# A nanobody against a leucine-rich repeat protein

The target was a leucine-rich repeat domain-containing protein from Nostocales, possibly just one domain of it.

Target sequence: MTEAELLQVIEKAARDGVTKLDLRFNQLSSLPAEIGQLTNLKILRLRGNPLPIPPEILDRPKPGDVKKILNFYFLLQ

Starting nanobody, numbered sequentially along the chain: QVQLVESGGGSVQAGGSLRLSCAASGSTFNIGITGWFRQAPGKEREGVAALFWDDGDTYYANSVKGRFTVSLDNAKNTVYLQMNSLKPEDTALYYCAAIVEIPTDGGKYLFDKYWGQGTQVTVSA

Folding the sequences together gives this model.
Amino acid sequence: MTEAELLQVIEKAARDGVTKLDLRFNQLSSLPAEIGQLTNLKILRLRGNPLPIPPEILDRPKPGDVKKILNFYFLLQ
Amino acid sequence: QVQLVESGGGSVQAGGSLRLSCAASGSTFNIGITGWFRQAPGKEREGVAALFWDDGDTYYANSVKGRFTVSLDNAKNTVYLQMNSLKPEDTALYYCAAIVEIPTDGGKYLFDKYWGQGTQVTVSA
């Protein structure tokens, strides 16, 4: 998945008020700041991407964990 | 906006201990995470430890696990890094950083990063 494709997925998810977003195994090396638009998101799945984050942080599918994943990711950038 | 000020750096012999402080001021209830980073001369900056403000959950780099402990004093808005069993390779400039969750118009969030100025830690053999 390219960065441009990911941005379109994020924009559609924001418009649709999506509560779960599964991005596993998409060869993602980064997350755009626009991911913060997904304020209704409860579950974010990122396992299987070459992101610069430990797997134990990335694969936390519980409610509330979305902000933890994003806080950790942006801290490291 | 948030301001971060590190303190507690200094010189210590190998095997010694130091406690660093990262005092936050401003809109501190919007802080999601505080992390400690370090950079030695000629090396890339590396993450050392992190603490989530909401539940106190922590993460440590493998090189410091078991020796360093990060903690939060919520009353003082201060994150500590307790460094025990210090080694010469721990010598570095230590920085804290925080991510602030900022709601914006239209229901979006920004994840803004704020840095302290750094505090030097020197460990003699």
């Amino acid at each position: 998945m390219t960065e441009a494709e990911l941005l379109q997925v994020i924009e559609k998810a924001a418009r649709d008020g999506v509560t779960k977003l599964d991005l596993r195994f998409n060869q993602l090396s980064s997350l755009p700041a626009e991911i913060g638009q997904l304020t209704n998101l409860k579950i974010l799945r990122l396992r299987g991407n070459p992101l610069p984050i430990p797997p134990e942080i990335l694969d936390r599918p519980k409610p509330g964990d979305v902000k933890k994943i994003l806080n950790f990711y942006f801290l490291l950038q | 906006q948030v301001q971060l000020v590190e303190s507690g750096g200094g010189s210590v012999q190998a095997g010694g201990s130091l406690r660093l402080s990262c005092a936050a001021s401003g809109s501190t209830f919007n802080i999601g995470i505080t992390g400690w980073f370090r950079q030695a001369p000629g090396k890339e900056r590396e993450g050392v430890a992190a603490l989530f403000w909401d539940d106190g959950d922590t993460y440590y780099a493998n090189s410091v696990k078991g020796r360093f402990t990060v903690s939060l004093d919520n009353a003082k808005n201060t994150v500590y890094l307790q460094m025990n069993s210090l080694k010469p390779e721990d010598t570095a400039l230590y920085y804290c950083a925080a991510i602030v969750e900022i709601p914006t118009d239209g229901g979006k969030y920004l994840f803004d990063k704020y840095w302290g100025q750094g505090t030097q830690v020197t460990v003699s053999a």

All structures and effects on binding described here were inferred from computer predictions, not measured.

## CDR2 and the loops on either side

The first design combined Phe52Asp in CDR2 with Tyr109Arg in CDR3. Phe52 had packed against the target's Lys68 and Phe72, while Tyr109 lay against target Thr39 and Lys67 and shared a backbone hydrogen bond with Gly36. Predicted binding was essentially unchanged, and the starting nanobody remained the parent sequence. Asp52 formed a salt bridge with target Lys68, perhaps offsetting the lost packing, and Arg109 kept the backbone bond.

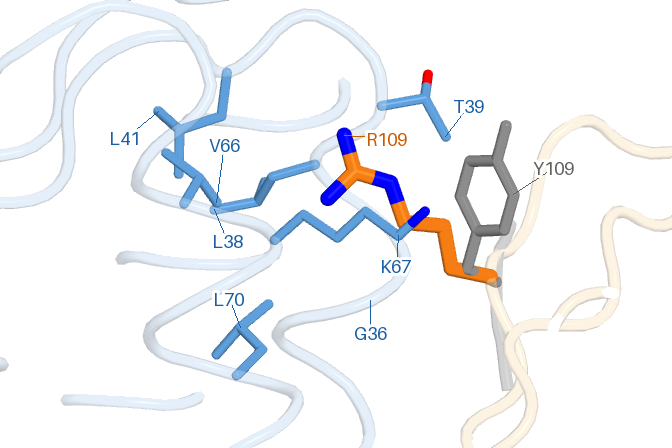
Tyr109Arg near target Gly36, Thr39 and Lys67, with the old side chain gray, the new one orange and target residues blue. Only one of the repeated predictions is pictured each time, with dashes for its possible hydrogen bonds; the discussion ignores those that don't recur across predictions.

Gly32Ser and Thr34Lys changed CDR1 residues that only grazed the target's Asn71 and Leu75, respectively. Computed binding went down sharply. The complex could not be modelled reliably, so no contacts explained the loss.

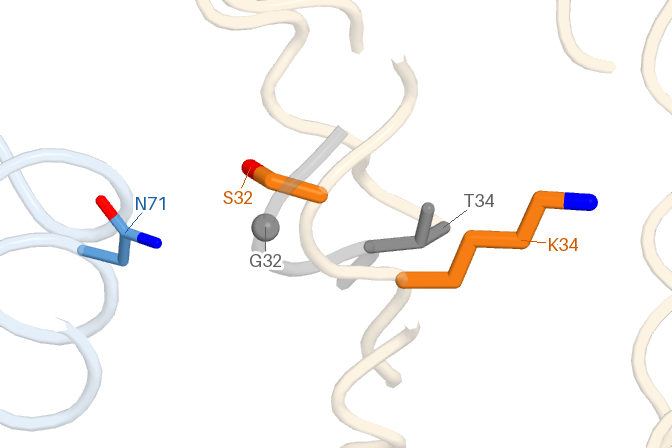
Gly32Ser and Thr34Lys beside target Asn71.

Next came Gly35Ser, at a glycine just brushing target Leu75, and Phe52Tyr, at the ring lying on target Lys68 and Phe72. Predicted affinity fell. Ser35 packed on Leu75, and Tyr52 hydrogen-bonded to the Lys68 backbone but lost Phe72. Either crowding at position 35 or the lost aromatic contact could have been responsible.

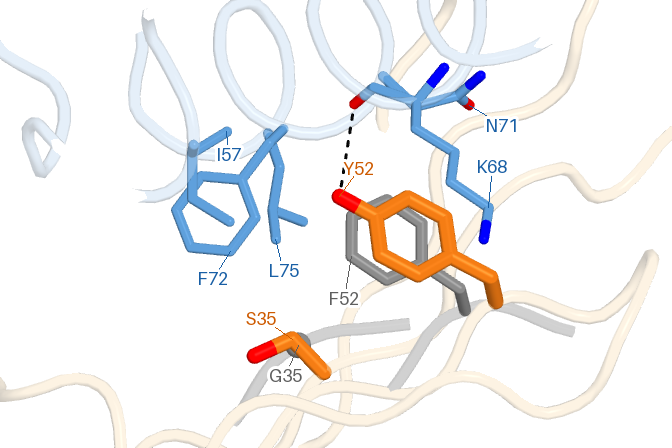
Phe52Tyr and Gly35Ser with target Lys68, Phe72 and Leu75.

In CDR3, Lys108Pro replaced a residue resting on target Gln37, and Tyr109Phe removed the hydroxyl from the ring beside target Thr39 and Lys67. Computed binding held steady, and neither swap was kept. Both new residues preserved those contacts and the backbone bond to target Gly36, suggesting that the lysine's charge and the hydroxyl were dispensable.

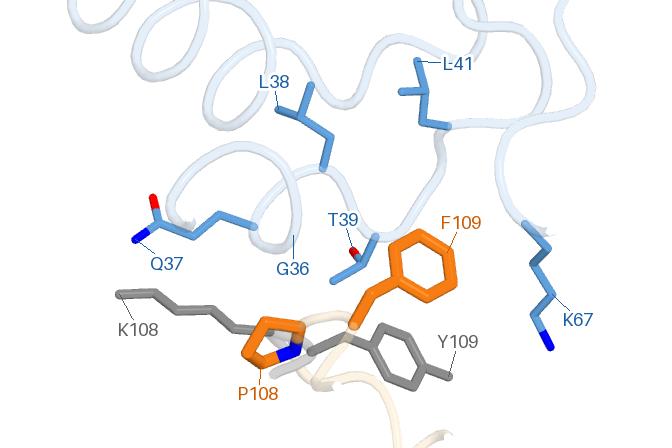
Tyr109Phe and Lys108Pro near target Gly36, Gln37, Thr39 and Lys67.

Phe52Trp enlarged the ring on target Lys68 and Phe72, while Asp57Glu lengthened an acid that formed salt bridges with target Arg60 and Lys68. Predicted binding was improved, and this design became the parent sequence. Trp52 retained the packing, reached target Ile57 and hydrogen-bonded to the Lys68 backbone. Glu57 kept the salt bridges, and the binder's Tyr59 also met Ile57. An indole offers both a broad nonpolar face and a hydrogen-bond donor, which may suit this site, although the swaps were not tested separately.

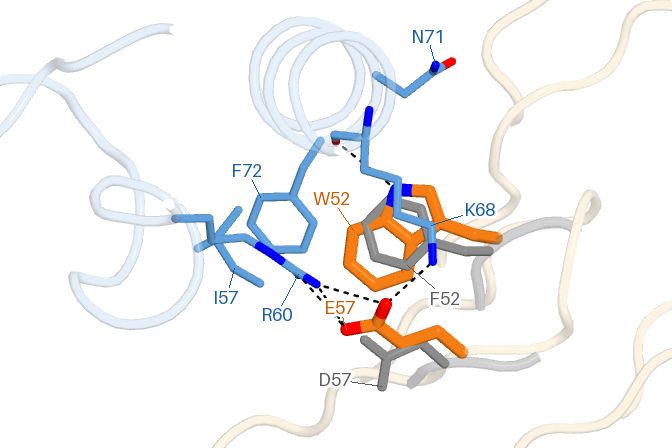
Phe52Trp and Asp57Glu with target Ile57, Arg60, Lys68 and Phe72.

## Around the target's Phe72 and Leu75

Gly35Asn altered the glycine near target Leu75, and Asp55Pro removed an acid paired with target Lys68. The swaps were predicted to diminish binding greatly. Asn35 packed on Leu75, but Pro55 made no lasting contact. The missing salt bridge, a proline-stiffened loop or bulk at position 35 could each have contributed.

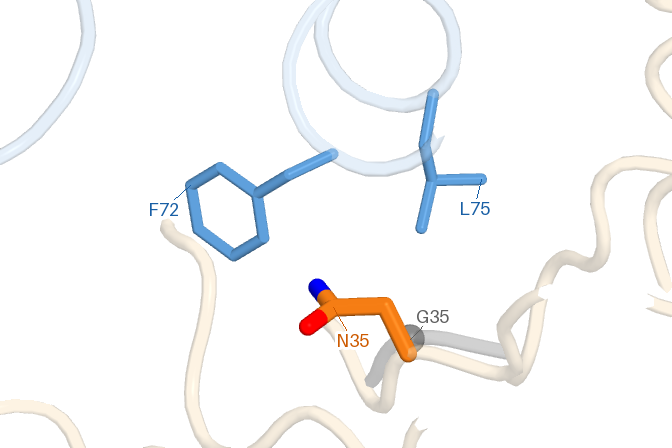
Gly35Asn near target Phe72 and Leu75.

Tyr59Met replaced a ring spanning the target's Pro54, Glu56, Ile57 and Phe72, and Ala97Tyr enlarged a residue at the fringe of target Leu75. Predicted affinity fell steeply. No dependable binding arrangement emerged, so blaming either the lost ring or the added bulk would be conjecture.

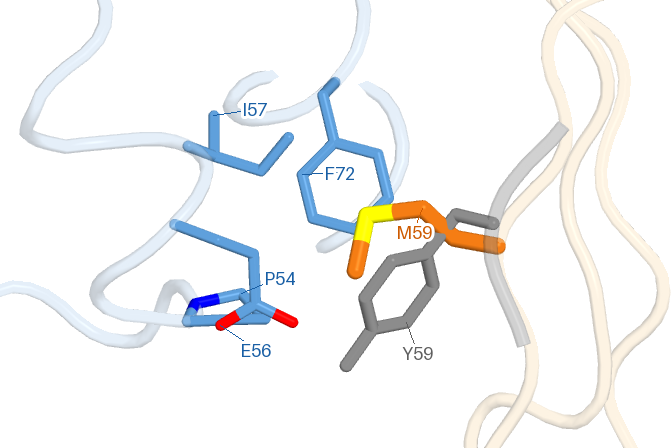
Tyr59Met with target Pro54, Glu56, Ile57 and Phe72.

Gly35Ser returned with Ala98His, both at small residues in marginal contact with target Leu75. Predicted binding was severely reduced. The model could not place the nanobody with confidence. Every enlargement of Gly35 had accompanied a loss, hinting at limited room there, though each came with another swap.

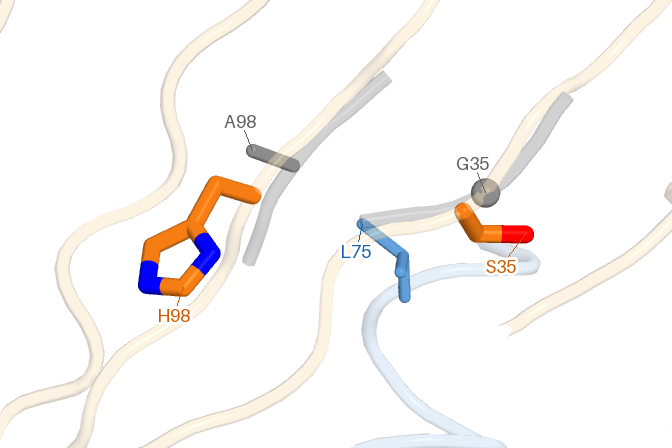
Gly35Ser and Ala98His near target Leu75.

Ile33Ser changed a side chain nestled against target Asn71, Phe72 and Leu75. Its partner, Trp52Ile, removed the indole from target Ile57, Lys68 and Phe72. Computed binding went down. Ser33 hydrogen-bonded to Asn71 but left Phe72 and Leu75, while Ile52 lost Ile57 and the Lys68 backbone bond. The new polar contacts apparently did not make up for the lost nonpolar cover.

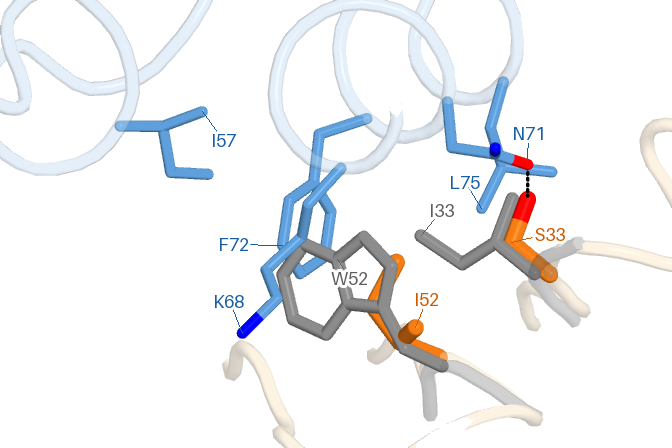
Trp52Ile and Ile33Ser with target Ile57, Lys68, Asn71, Phe72 and Leu75.

## CDR3 near the target's Gly36, and other contacts

Lys108Gly removed the side chain lying on target Gln37, and Asp112Asn neutralized a residue with no persistent target contact. Predicted affinity rose, and both swaps entered the parent sequence. Gly108 only skimmed target Gly36, Gln37 and Thr39, and Asn112 still made no steady contact. The contacts did not explain the gain, which may have reflected a more comfortable loop conformation.

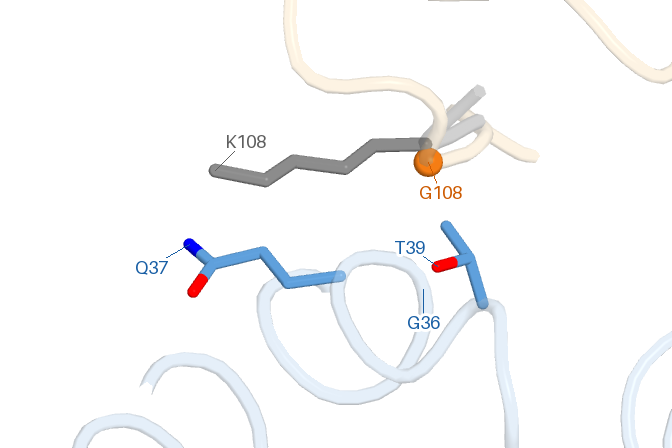
Lys108Gly beside target Gly36, Gln37 and Thr39.

Tyr59Val shortened the side chain covering target Pro54, Glu56, Ile57 and Phe72, while Gly107Ala added a methyl group at the edge of target Thr39. Predicted binding was reduced. Val59 reached only Phe72, and Ala107 gained nothing. The smaller footprint at position 59 was a plausible cause, though the alanine may also have mattered.

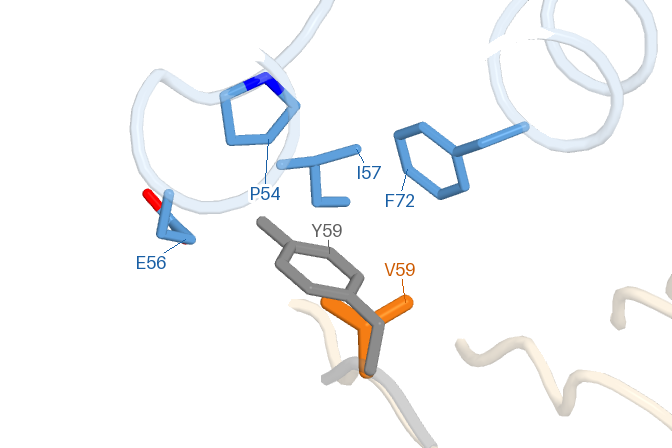
Tyr59Val with target Pro54, Glu56, Ile57 and Phe72.

Another design paired Gly32Leu with Gly107Ala, replacing glycines in glancing contact with target Asn71 and Thr39, respectively. The pair was predicted to diminish binding. Leu32 packed on Asn71, but the binder's Glu101 lost its hydrogen bond to that residue and its packing on target Lys67. The leucine may have disturbed its neighbours, or either loop may have needed glycine's flexibility.

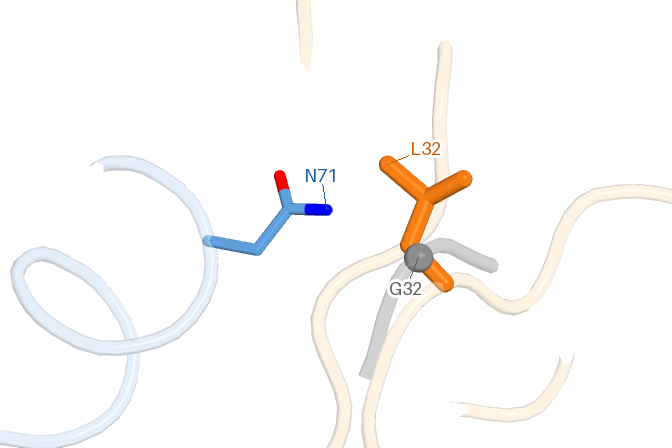
Gly32Leu beside target Asn71.

Gly32Thr and Gly108Ile put branched side chains where glycines had skirted target Asn71 and the Gly36, Gln37 and Thr39 patch. Computed binding went down. Thr32 hydrogen-bonded to Asn71 and Ile108 packed on Gln37, but the binder's Phe111 lost Asn71. Branching near the backbone restricts loop shape, which may have cost more than the new contacts returned.

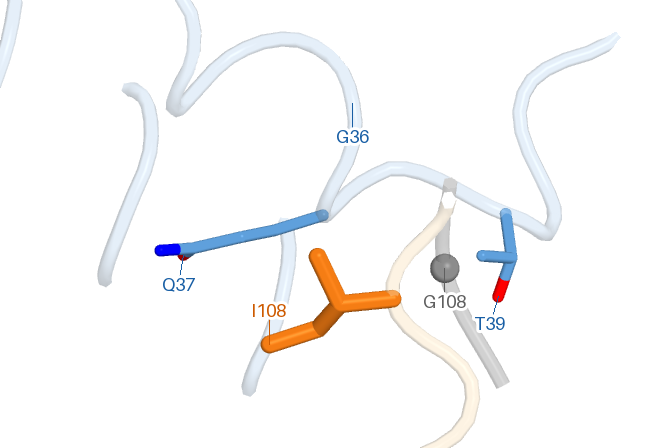
Gly108Ile near target Gly36, Gln37 and Thr39.

## The aromatic contacts and their neighbours

Ile33Tyr enlarged the residue on target Asn71, Phe72 and Leu75, and Trp52Asp put an acid in place of the indole on target Ile57, Lys68 and Phe72. Predicted affinity fell a long way. Tyr33 kept the isoleucine's contacts and added Lys68. Asp52 made only a salt bridge to Lys68, and the binder's Tyr59 lost target Pro54 and Glu56. Aspartate had earlier been tolerated in place of phenylalanine, so this loss may have reflected the greater value of tryptophan, a poor fit for Tyr33, or both.

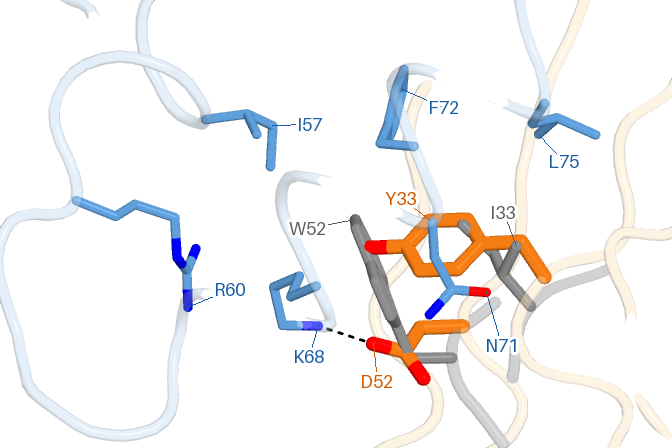
Ile33Tyr and Trp52Asp with target Ile57, Lys68, Asn71, Phe72 and Leu75.

Tyr109Ile replaced a residue hydrogen-bonded to target Lys67 and, through its backbone, to Gly36. Phe111Tyr added a hydroxyl to the ring on target Leu70, Asn71 and Phe74. The swaps were predicted to boost binding and were carried into the parent sequence. Ile109 kept only the backbone bond, and Tyr111 packed as phenylalanine had, leaving the gain unexplained by contacts. Arginine, phenylalanine and isoleucine had all preserved that bond, suggesting that position 109 worked mainly through its backbone.

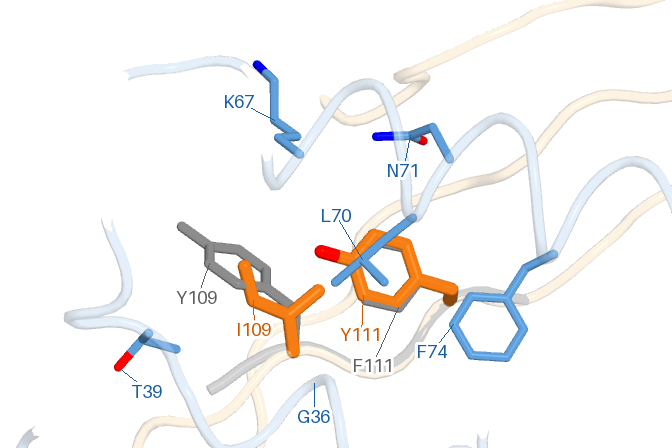
Phe111Tyr and Tyr109Ile with target Gly36, Lys67, Leu70, Asn71 and Phe74.

Gly32Arg and Thr34Gly changed the CDR1 residues lightly touching target Asn71 and Leu75. Predicted binding was reduced. Arg32 packed on Asn71 while the binder's Tyr111 lost that contact, and Gly34 remained peripheral. Every replacement of Gly32 had accompanied a loss, consistent with a need for glycine, though none was tested alone.

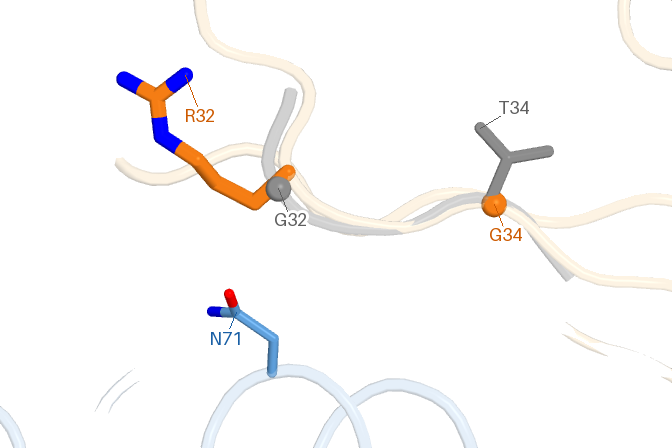
Gly32Arg and Thr34Gly near target Asn71.

Ile33Tyr, at the contact with target Asn71, Phe72 and Leu75, was then joined by Lys113Tyr. Lys113 had packed on Leu75 and hydrogen-bonded to the backbone of target Leu75 and Gln77. Computed binding went down drastically. No credible complex was obtained, but a tyrosine might have crowded position 33 or failed to replace the lysine's bonds at the end of the target helix.

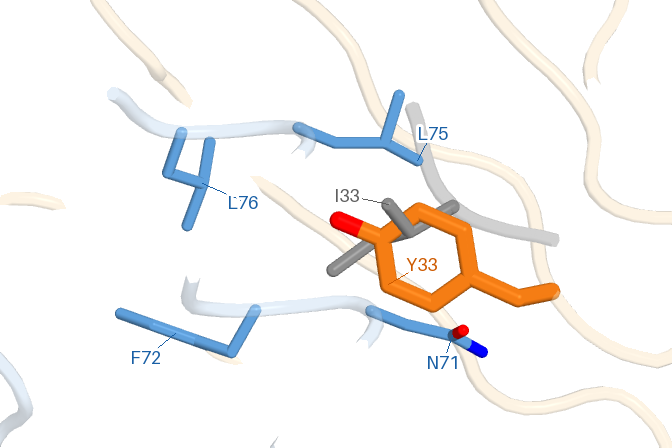
Ile33Tyr with target Asn71, Phe72, Leu75 and Leu76.

Trp52Gln exchanged the indole on target Ile57, Lys68 and Phe72 for an amide, and Gly108Ser added a small side chain near target Gln37. Predicted affinity fell. Ser108 packed on Gln37. Gln52 kept the Lys68 backbone bond but lost Ile57 and Phe72, and the binder's Tyr59 slipped off target Pro54 and Glu56. The hydrogen bond was probably insufficient without the ring's packing, although the serine could have shared the blame.

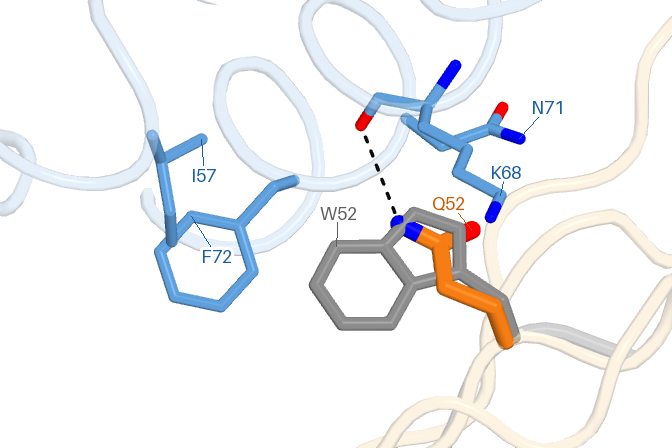
Trp52Gln with target Ile57, Lys68, Asn71 and Phe72.

## What the target wants from a binder

The best design carried Phe52Trp, Asp57Glu, Lys108Gly, Tyr109Ile, Phe111Tyr and Asp112Asn. Its interface was modelled with confidence, and its predicted binding was greatly improved over the start.

Final sequence: QVQLVESGGGSVQAGGSLRLSCAASGSTFNIGITGWFRQAPGKEREGVAALWWDDGETYYANSVKGRFTVSLDNAKNTVYLQMNSLKPEDTALYYCAAIVEIPTDGGGILYNKYWGQGTQVTVSA

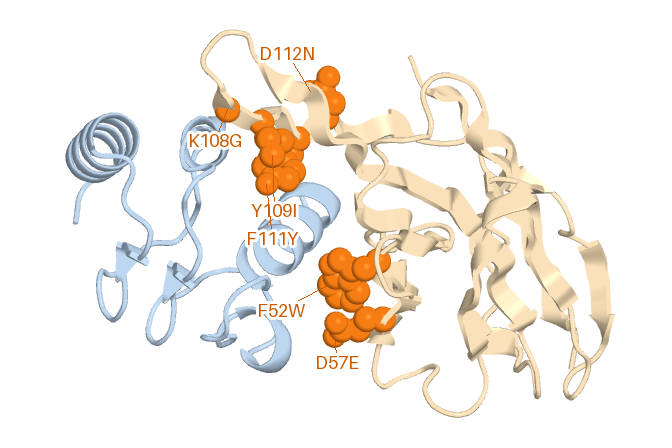
The whole final complex, with the target pale blue, the binder pale orange and side chains that differ from the start as orange spheres.

The predictions favored nonpolar cover for the target's helical face around Phe72, Phe74 and Leu75, supplied by the binder's Ile33, Phe37, Ile99 and an aromatic ring at 111. In CDR2 they favored tryptophan at 52, combining packing with a bond to the target's Lys68 backbone, and tyrosine at 59, stretching from target Pro54 to Phe72.

Polar contacts ringed this core. The binder's Asp54, Asp55 and Glu57 met the positive charge of target Lys68, with Glu57 also reaching Arg60. The binder's Glu101 hydrogen-bonded to target Asn71, and its Lys113 to the backbone of target Leu75 and Gln77. Position 109 accepted varied side chains while keeping its backbone bond to target Gly36.

Because swaps came in pairs, advice on any single position is tentative. Still, the predictions favored keeping binder glycines at 32, 35, 107 and 108, and avoiding bulk at 97 and 98, serine or tyrosine at 33, and smaller replacements for Trp52 or Tyr59.